# Reading the interface of a minibinder against RusA

The target is the crossover junction endodeoxyribonuclease RusA: MRTLDYPVVPVPKPRMTQRDKWQKRPAVMRYRAFCDEVRSRGINLPESDYHVIFVMPMPKSWSKKKQAEMDGKPHQQKPDKDNLEKALLDAIFDDDSRIWDGRVSKVWGTIGMITVRLPE

The starting design is a 66-residue minibinder: SDEEYAMRVAADLALAKRRLANLERMMRERGLEGDETYRELRQETKEFLAHLEEMLREFERERRAQ

The binder lays two helices across a mixed surface. On the target, a helical stretch presents Arg30, Asp36, Glu37, Ser40 and Arg41, loops supply Pro7, Val9, Thr110 and Ile111, and another helix carries Lys64, Gln67 and Asp71. All structures and outcomes here are computed, and none has been confirmed by experiment.

## 1. Arg8→Ala and Ala16→Pro

With Arg8→Ala and Ala16→Pro, the binder's predicted affinity falls sharply, and no reliable complex emerges. Alanine cannot keep Arg8's salt bridge to target Asp71, while proline probably distorts helix 1 where Ala16 grazes target Ile111. Either swap could be responsible.

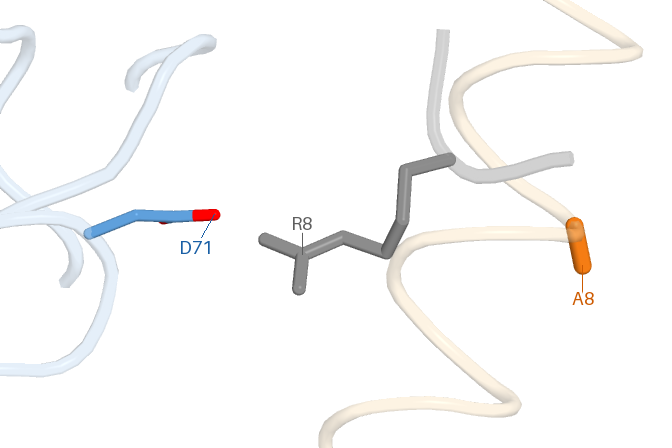
Arg8→Ala near target Asp71, overlaid on the earlier pose, with the old side chain gray, the new one orange and target residues blue. Here and below, any dashes link polar atoms that lie close in one sampled model; the description keeps to bonds found in a majority of the models.

## 2. Arg19→Glu and Leu23→His

Carrying Arg19→Glu and Leu23→His, the binder is expected to attach far less firmly. In helix 1, Arg19 rests against target Pro7 and Val9 and pairs with Glu37, which binder Leu23 also touches. The variant cannot be placed with confidence, and this step alone does not separate the swaps.

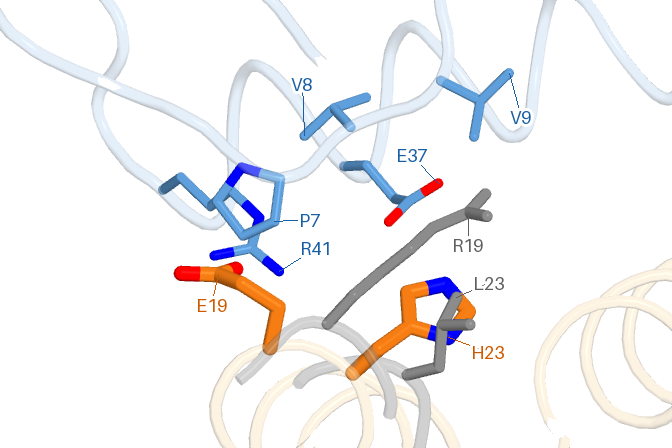
Arg19→Glu and Leu23→His, overlaid on the earlier pose, near target Pro7, Val9 and Glu37.

## 3. Arg19→Glu

The calculations indicate that Arg19→Glu alone strongly disfavors complex formation, again leaving no dependable pose. The charge reversal is therefore damaging even with Leu23 intact, plausibly because it puts an acid opposite target Glu37, where arginine makes a salt bridge.

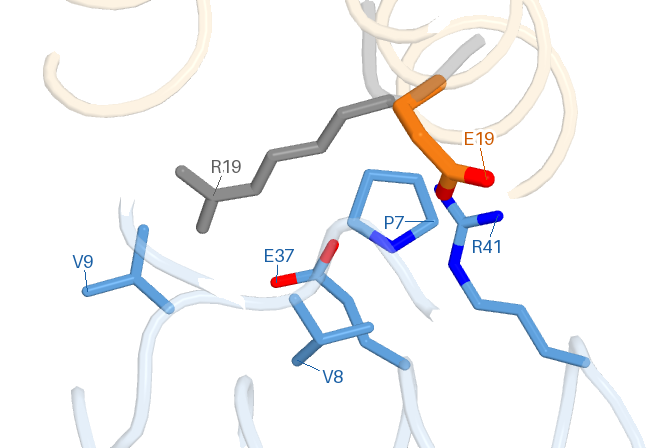
Arg19→Glu, overlaid on the earlier pose, beside target Pro7, Val9 and Glu37.

## 4. Arg19→Thr

When Arg19→Thr enters the starting design, predicted binding declines steeply and the binder's placement becomes uncertain. Threonine is neutral, so repulsion cannot be the whole story here. The site seems to need arginine's reach along target Pro7 and Val9, its charge at Glu37, or both.

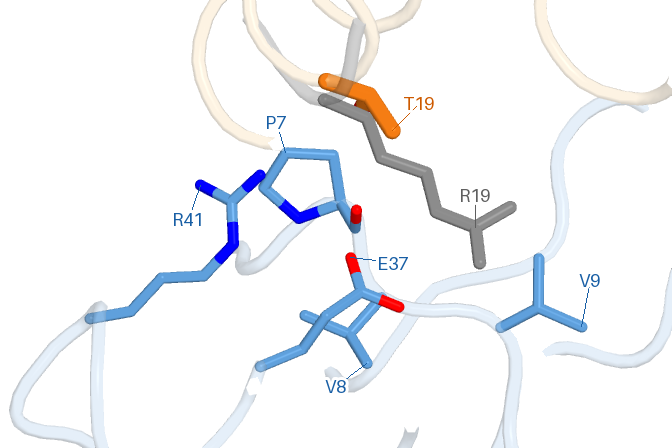
Arg19→Thr, overlaid on the earlier pose, with target Pro7, Val9 and Glu37.

## 5. Glu62→Phe

Under Glu62→Phe, the modelled interface becomes weaker. Glu62, late in helix 2, only brushes target Lys64, and phenylalanine finds no lasting partner. Removing an acid near that lysine may cost some attraction. Binder Leu15 also loses target Ile111, a distant change with no obvious cause.

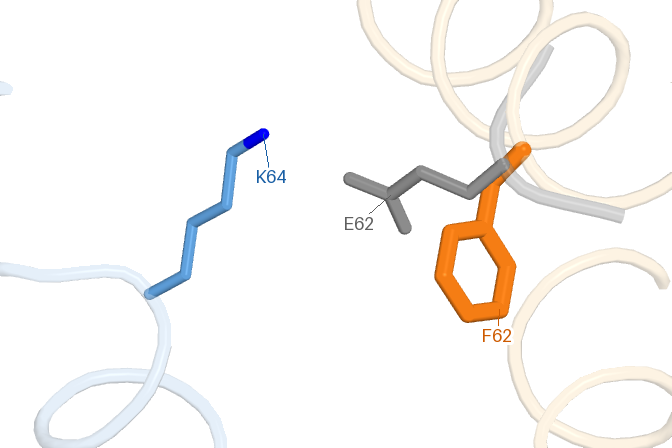
Glu62→Phe beside target Lys64.

## 6. Leu23→Tyr

With Leu23→Tyr, computed affinity falls. Tyrosine keeps the packing against target Glu37 and adds a hydrogen bond to it, but binder Arg19 gives up its Glu37 salt bridge for target Ile111 and the Gly112 backbone. The new bond seems to displace a more useful one.

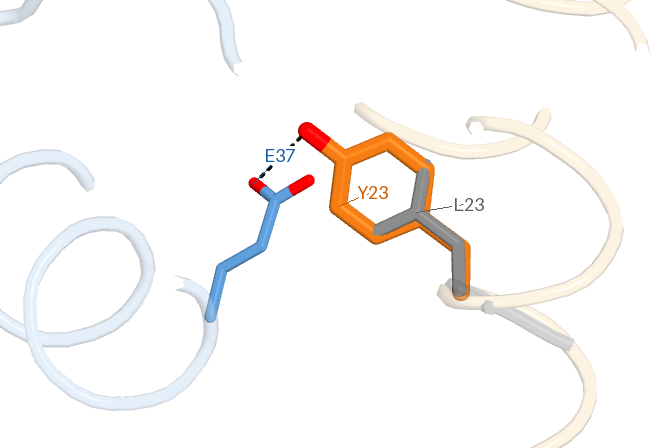
Leu23→Tyr beside target Glu37.

## 7. Tyr5→Phe and Glu60→Asp

Carrying Tyr5→Phe and Glu60→Asp, the binder is predicted to attach more firmly, and both swaps are kept. Tyr5 has no stable contact, whereas phenylalanine, lacking the hydroxyl, settles against target Gln67, Ala68, Asp71 and Thr110. Neither acid at binder position 60 engages the target steadily.

Elsewhere, binder Asp12 gains a hydrogen bond to target Thr110, binder Phe48 shifts from target Thr110 and Ile111 to Pro57 and Lys60, and binder Glu58 loses its salt bridge to target Lys64. The Phe5 packing is a tempting explanation, but neither swap is tested alone.

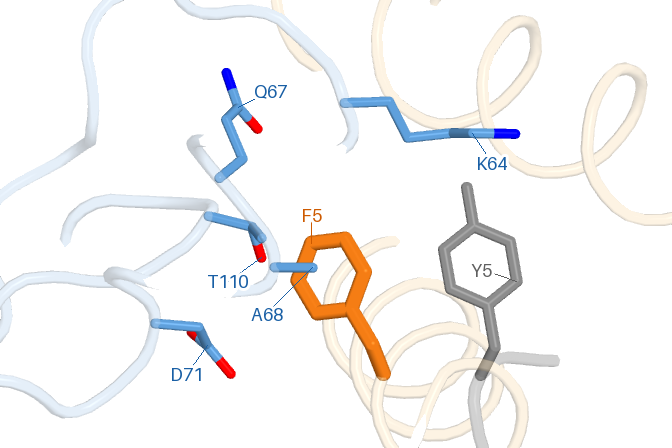
Tyr5→Phe with target Gln67, Ala68, Asp71 and Thr110.

## 8. Arg19→Tyr

The calculations indicate that Arg19→Tyr strongly disfavors the complex relative to the best design so far, and no trustworthy pose results. Tyrosine offers bulk for target Pro7 and Val9 but no charge for Glu37, so size alone appears insufficient.

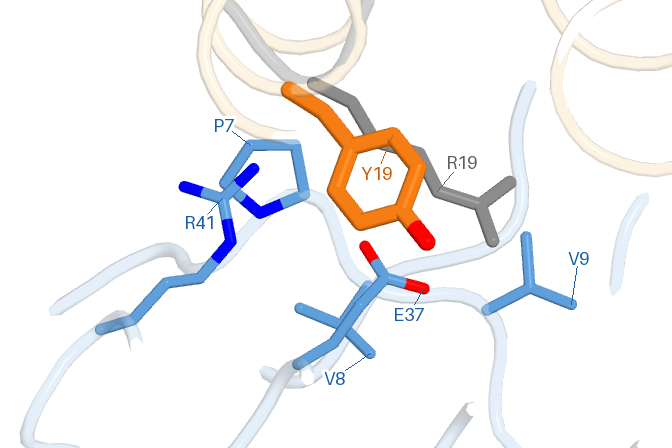
Arg19→Tyr, overlaid on the earlier pose, near target Pro7, Val9 and Glu37.

## 9. Arg18→Asp

When Arg18→Asp is introduced into the best design so far, predicted binding improves, and the swap carries forward. Arg18 in helix 1 holds its positive charge close to target Arg41. Aspartate forms a salt bridge with that same residue, so the gain probably comes from turning repulsion into attraction.

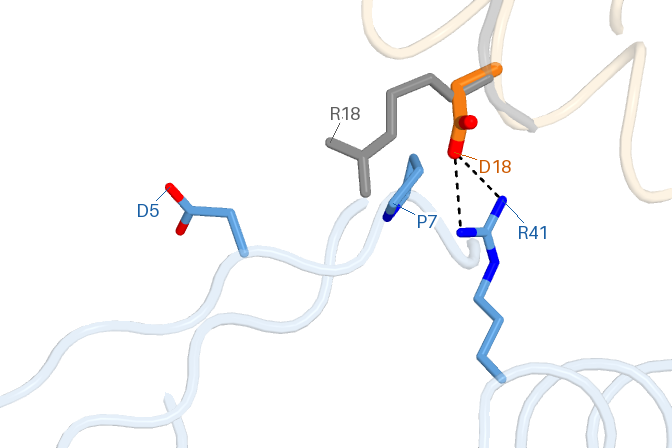
Arg18→Asp with target Asp5, Pro7 and Arg41.

## 10. Glu44→His and Phe59→Met

Under Glu44→His and Phe59→Met, the interface is expected to weaken. Histidine drops Glu44's salt bridge to target Arg30, and binder Glu40 loses its bridge there too. Methionine still lies against target Lys64, while binder Phe5 loses target Met58. The broken charge pairs are plausible culprits, though the swaps are not separated.

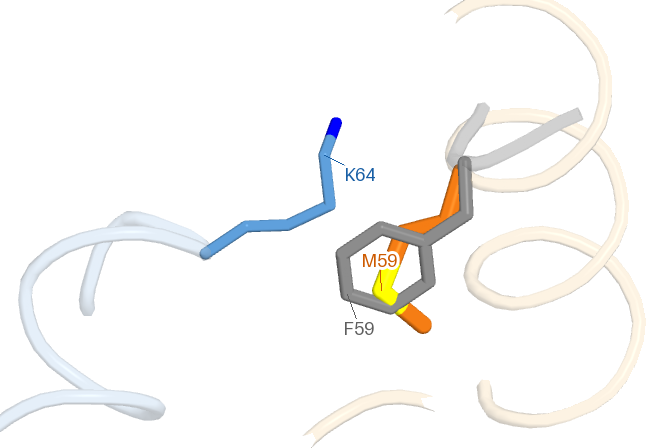
Phe59→Met beside target Lys64.

## 11. Leu41→Asp and Phe48→His

With Leu41→Asp and Phe48→His, predicted affinity stays about where it was, and neither is kept. Aspartate replaces leucine's packing on target Arg30 with a salt bridge, but sits near the like-charged target Glu37. Phe48 in the best design so far touches target Lys60, Thr110 and Ile111; histidine keeps Ile111 and hydrogen-bonds to the Thr110 backbone.

Binder Leu15 gains target Ile111, but binder Arg30, Thr37 and Glu44 lose target Asp36, Met29 and Arg30, respectively. Gains and losses may simply cancel.

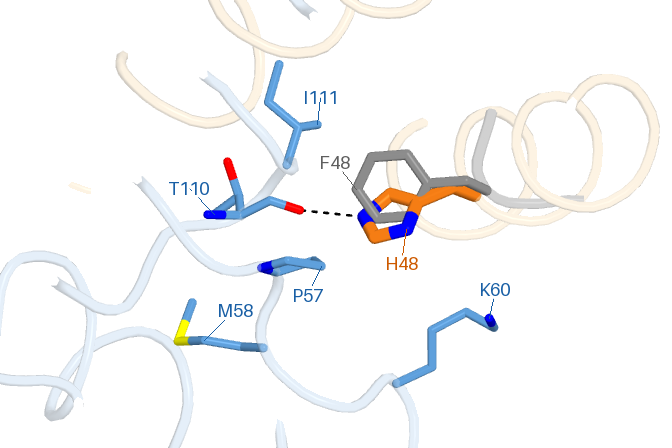
Phe48→His with target Lys60, Thr110 and Ile111.

## 12. Leu23→Lys

Carrying Leu23→Lys, the binder is predicted to attach far less firmly. Lysine makes a salt bridge to target Glu37, but binder Arg19 abandons Glu37 and Pro7 for target Ile111 and Gly112, and binder Asn22 loses its hydrogen bond to target Ser40. As with tyrosine, a polar group here seems to compete with Arg19.

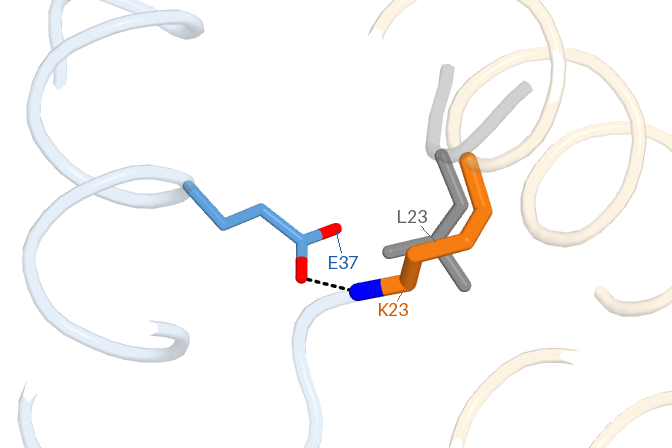
Leu23→Lys beside target Glu37.

## 13. Asn22→Glu and Glu44→Pro

The calculations indicate that Asn22→Glu with Glu44→Pro strongly disfavors complex formation. Glutamate still leans on target Arg41 but lacks asparagine's hydrogen bond to Ser40. Proline removes the salt bridge to target Arg30 and may kink helix 2, and binder Phe5 loses target Met58. The damage cannot be assigned to either swap.

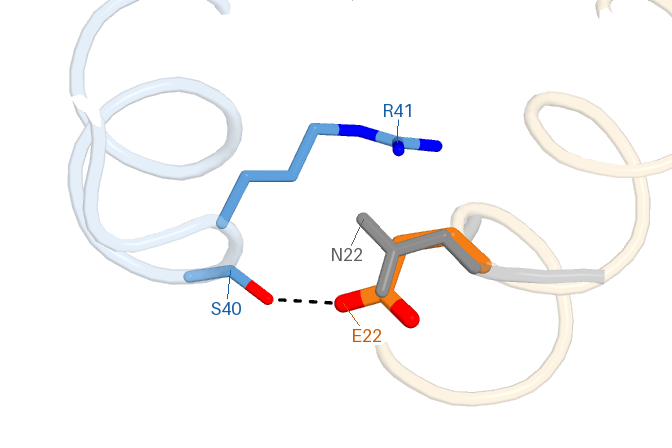
Asn22→Glu with target Ser40 and Arg41.

## 14. Thr37→Leu

When Thr37→Leu enters the best design so far, modelled binding declines. Both side chains sit early in helix 2 against target Met29 and Arg30, so the larger hydrophobic group finds no new partner. The contacts do not explain the decline.

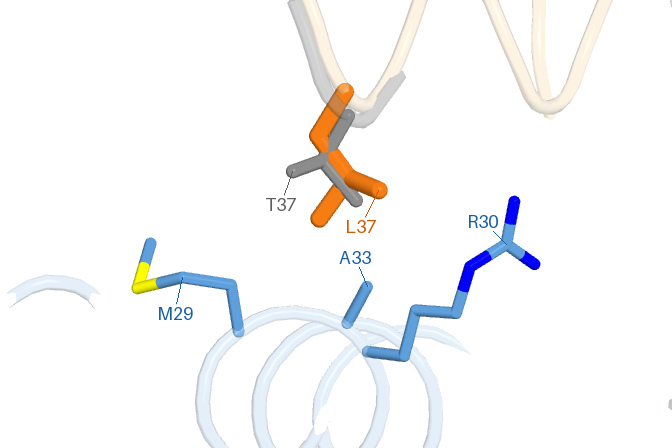
Thr37→Leu with target Met29, Arg30 and Ala33.

## 15. Phe48→Arg

Under Phe48→Arg, the predicted interface becomes stronger, and the swap is kept. Phenylalanine lies against target Lys60, Thr110 and Ile111. Arginine retains the Ile111 packing and hydrogen-bonds to the backbones of target Met58 and Thr110, whose loop carbonyls probably suit a long side chain tipped with donors. Binder Leu15 also gains target Ile111, while binder Arg30 loses its bridge to target Asp36.

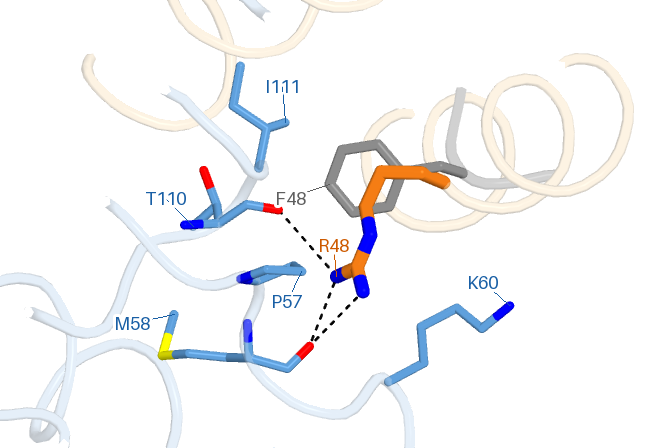
Phe48→Arg with target Met58, Lys60, Thr110 and Ile111.

## 16. Arg19→Thr

With Arg19→Thr in this newer background, computed affinity falls, though less severely than in step 4. This time a pose survives. Threonine hydrogen-bonds to the backbone of target Pro7 but gives up arginine's packing and its Glu37 bridge. Binder Leu15, Asp18 and Asn22 also lose interactions with target Pro7, Arg41 and Ser40, respectively, suggesting that Arg19 helps seat this whole stretch of helix 1.

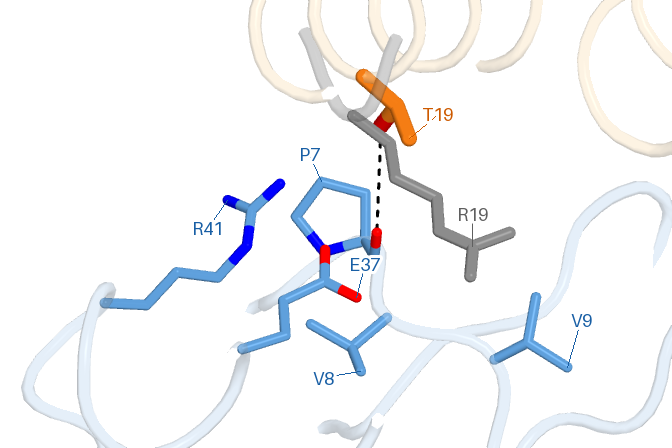
Arg19→Thr with target Pro7, Val9, Glu37 and Arg41.

## 17. Met26→His

Carrying Met26→His, the binder is expected to attach less firmly. Methionine stretches across target Asp36, Glu37 and Ser40, whereas histidine only grazes Asp36. Binder Asn22 lets go of target Ser40 and Arg41, and binder Leu23 of target Glu37. A rigid, polar ring probably follows this surface less well than a flexible chain.

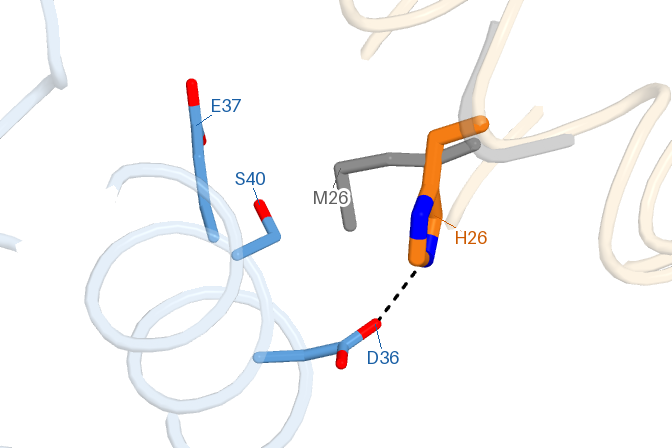
Met26→His with target Asp36, Glu37 and Ser40.

## 18. Phe59→Ile

The calculations indicate that Phe59→Ile is roughly neutral toward complex formation, so phenylalanine stays. Either residue rests against target Lys64, and binder Glu58 now joins in. This contact apparently does not require an aromatic ring.

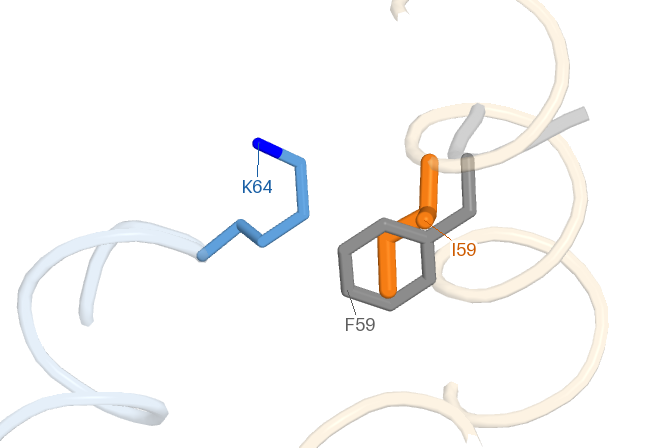
Phe59→Ile beside target Lys64.

## 19. Glu58→Trp

When Glu58→Trp is introduced, predicted binding holds about steady, and the swap is not kept. Tryptophan lies against target Lys64, which glutamate hardly reaches, and binder Leu52 gains target Thr110. However, Lys64 loses its packing with binder Phe59 and its salt bridge to binder Glu62, so the lysine seems merely to change partners.

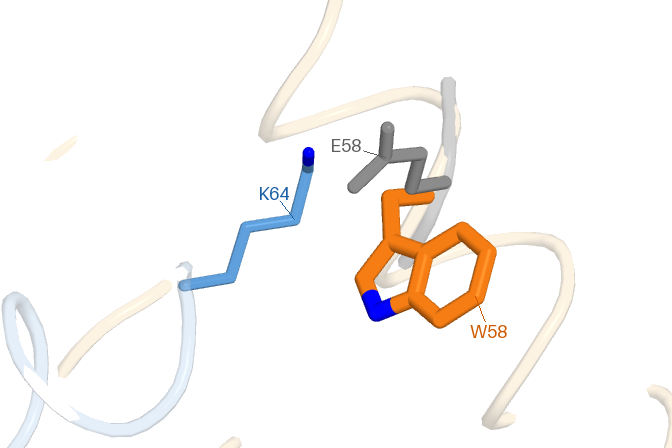
Glu58→Trp beside target Lys64.

## What this target wants

The best design overall carries Tyr5→Phe, Arg18→Asp, Phe48→Arg and Glu60→Asp: SDEEFAMRVAADLALAKDRLANLERMMRERGLEGDETYRELRQETKERLAHLEEMLREFDRERRAQ

Its interface is modelled with confidence, and its predicted binding is far better than that of the starting design.

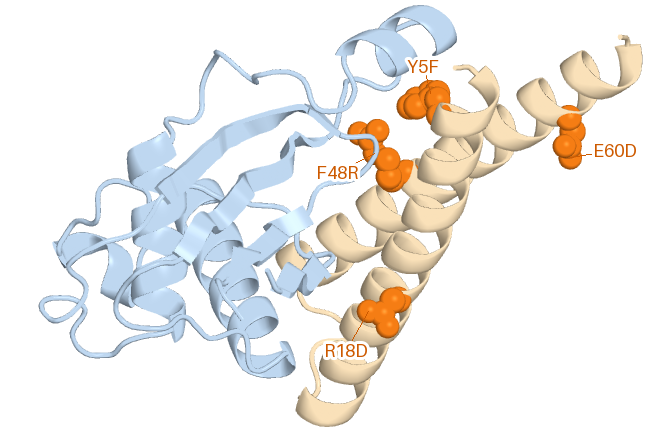
The final complex, with the target pale blue, the binder pale orange and side chains that differ from the start as orange spheres.

On binder helix 1, the predictions most consistently favor Arg19, which spans target Pro7 and Val9 and pairs with Glu37. Around it they favor an acid at 18 for target Arg41, a nonpolar leucine at 23 and a flexible methionine at 26, with Asn22 hydrogen-bonding to target Ser40. Phe5 packing and the Arg8 bridge to target Asp71 also belong to the favored design, although positions 5, 8 and 22 are never varied alone.

On helix 2, the predictions favor arginine at 48 to reach the target's loop backbones, and threonine over leucine at 37. The favored design keeps acids at 40 and 44 for target Arg30 and at 62 for target Lys64, while positions 58 and 59 look more tolerant.

The predictions argue against replacing Arg19, giving it a rival for target Glu37, or facing target Arg41 with a positive charge. Helical prolines also look risky, though they appear only in paired swaps. A new contact is best judged together with whatever its neighbors give up.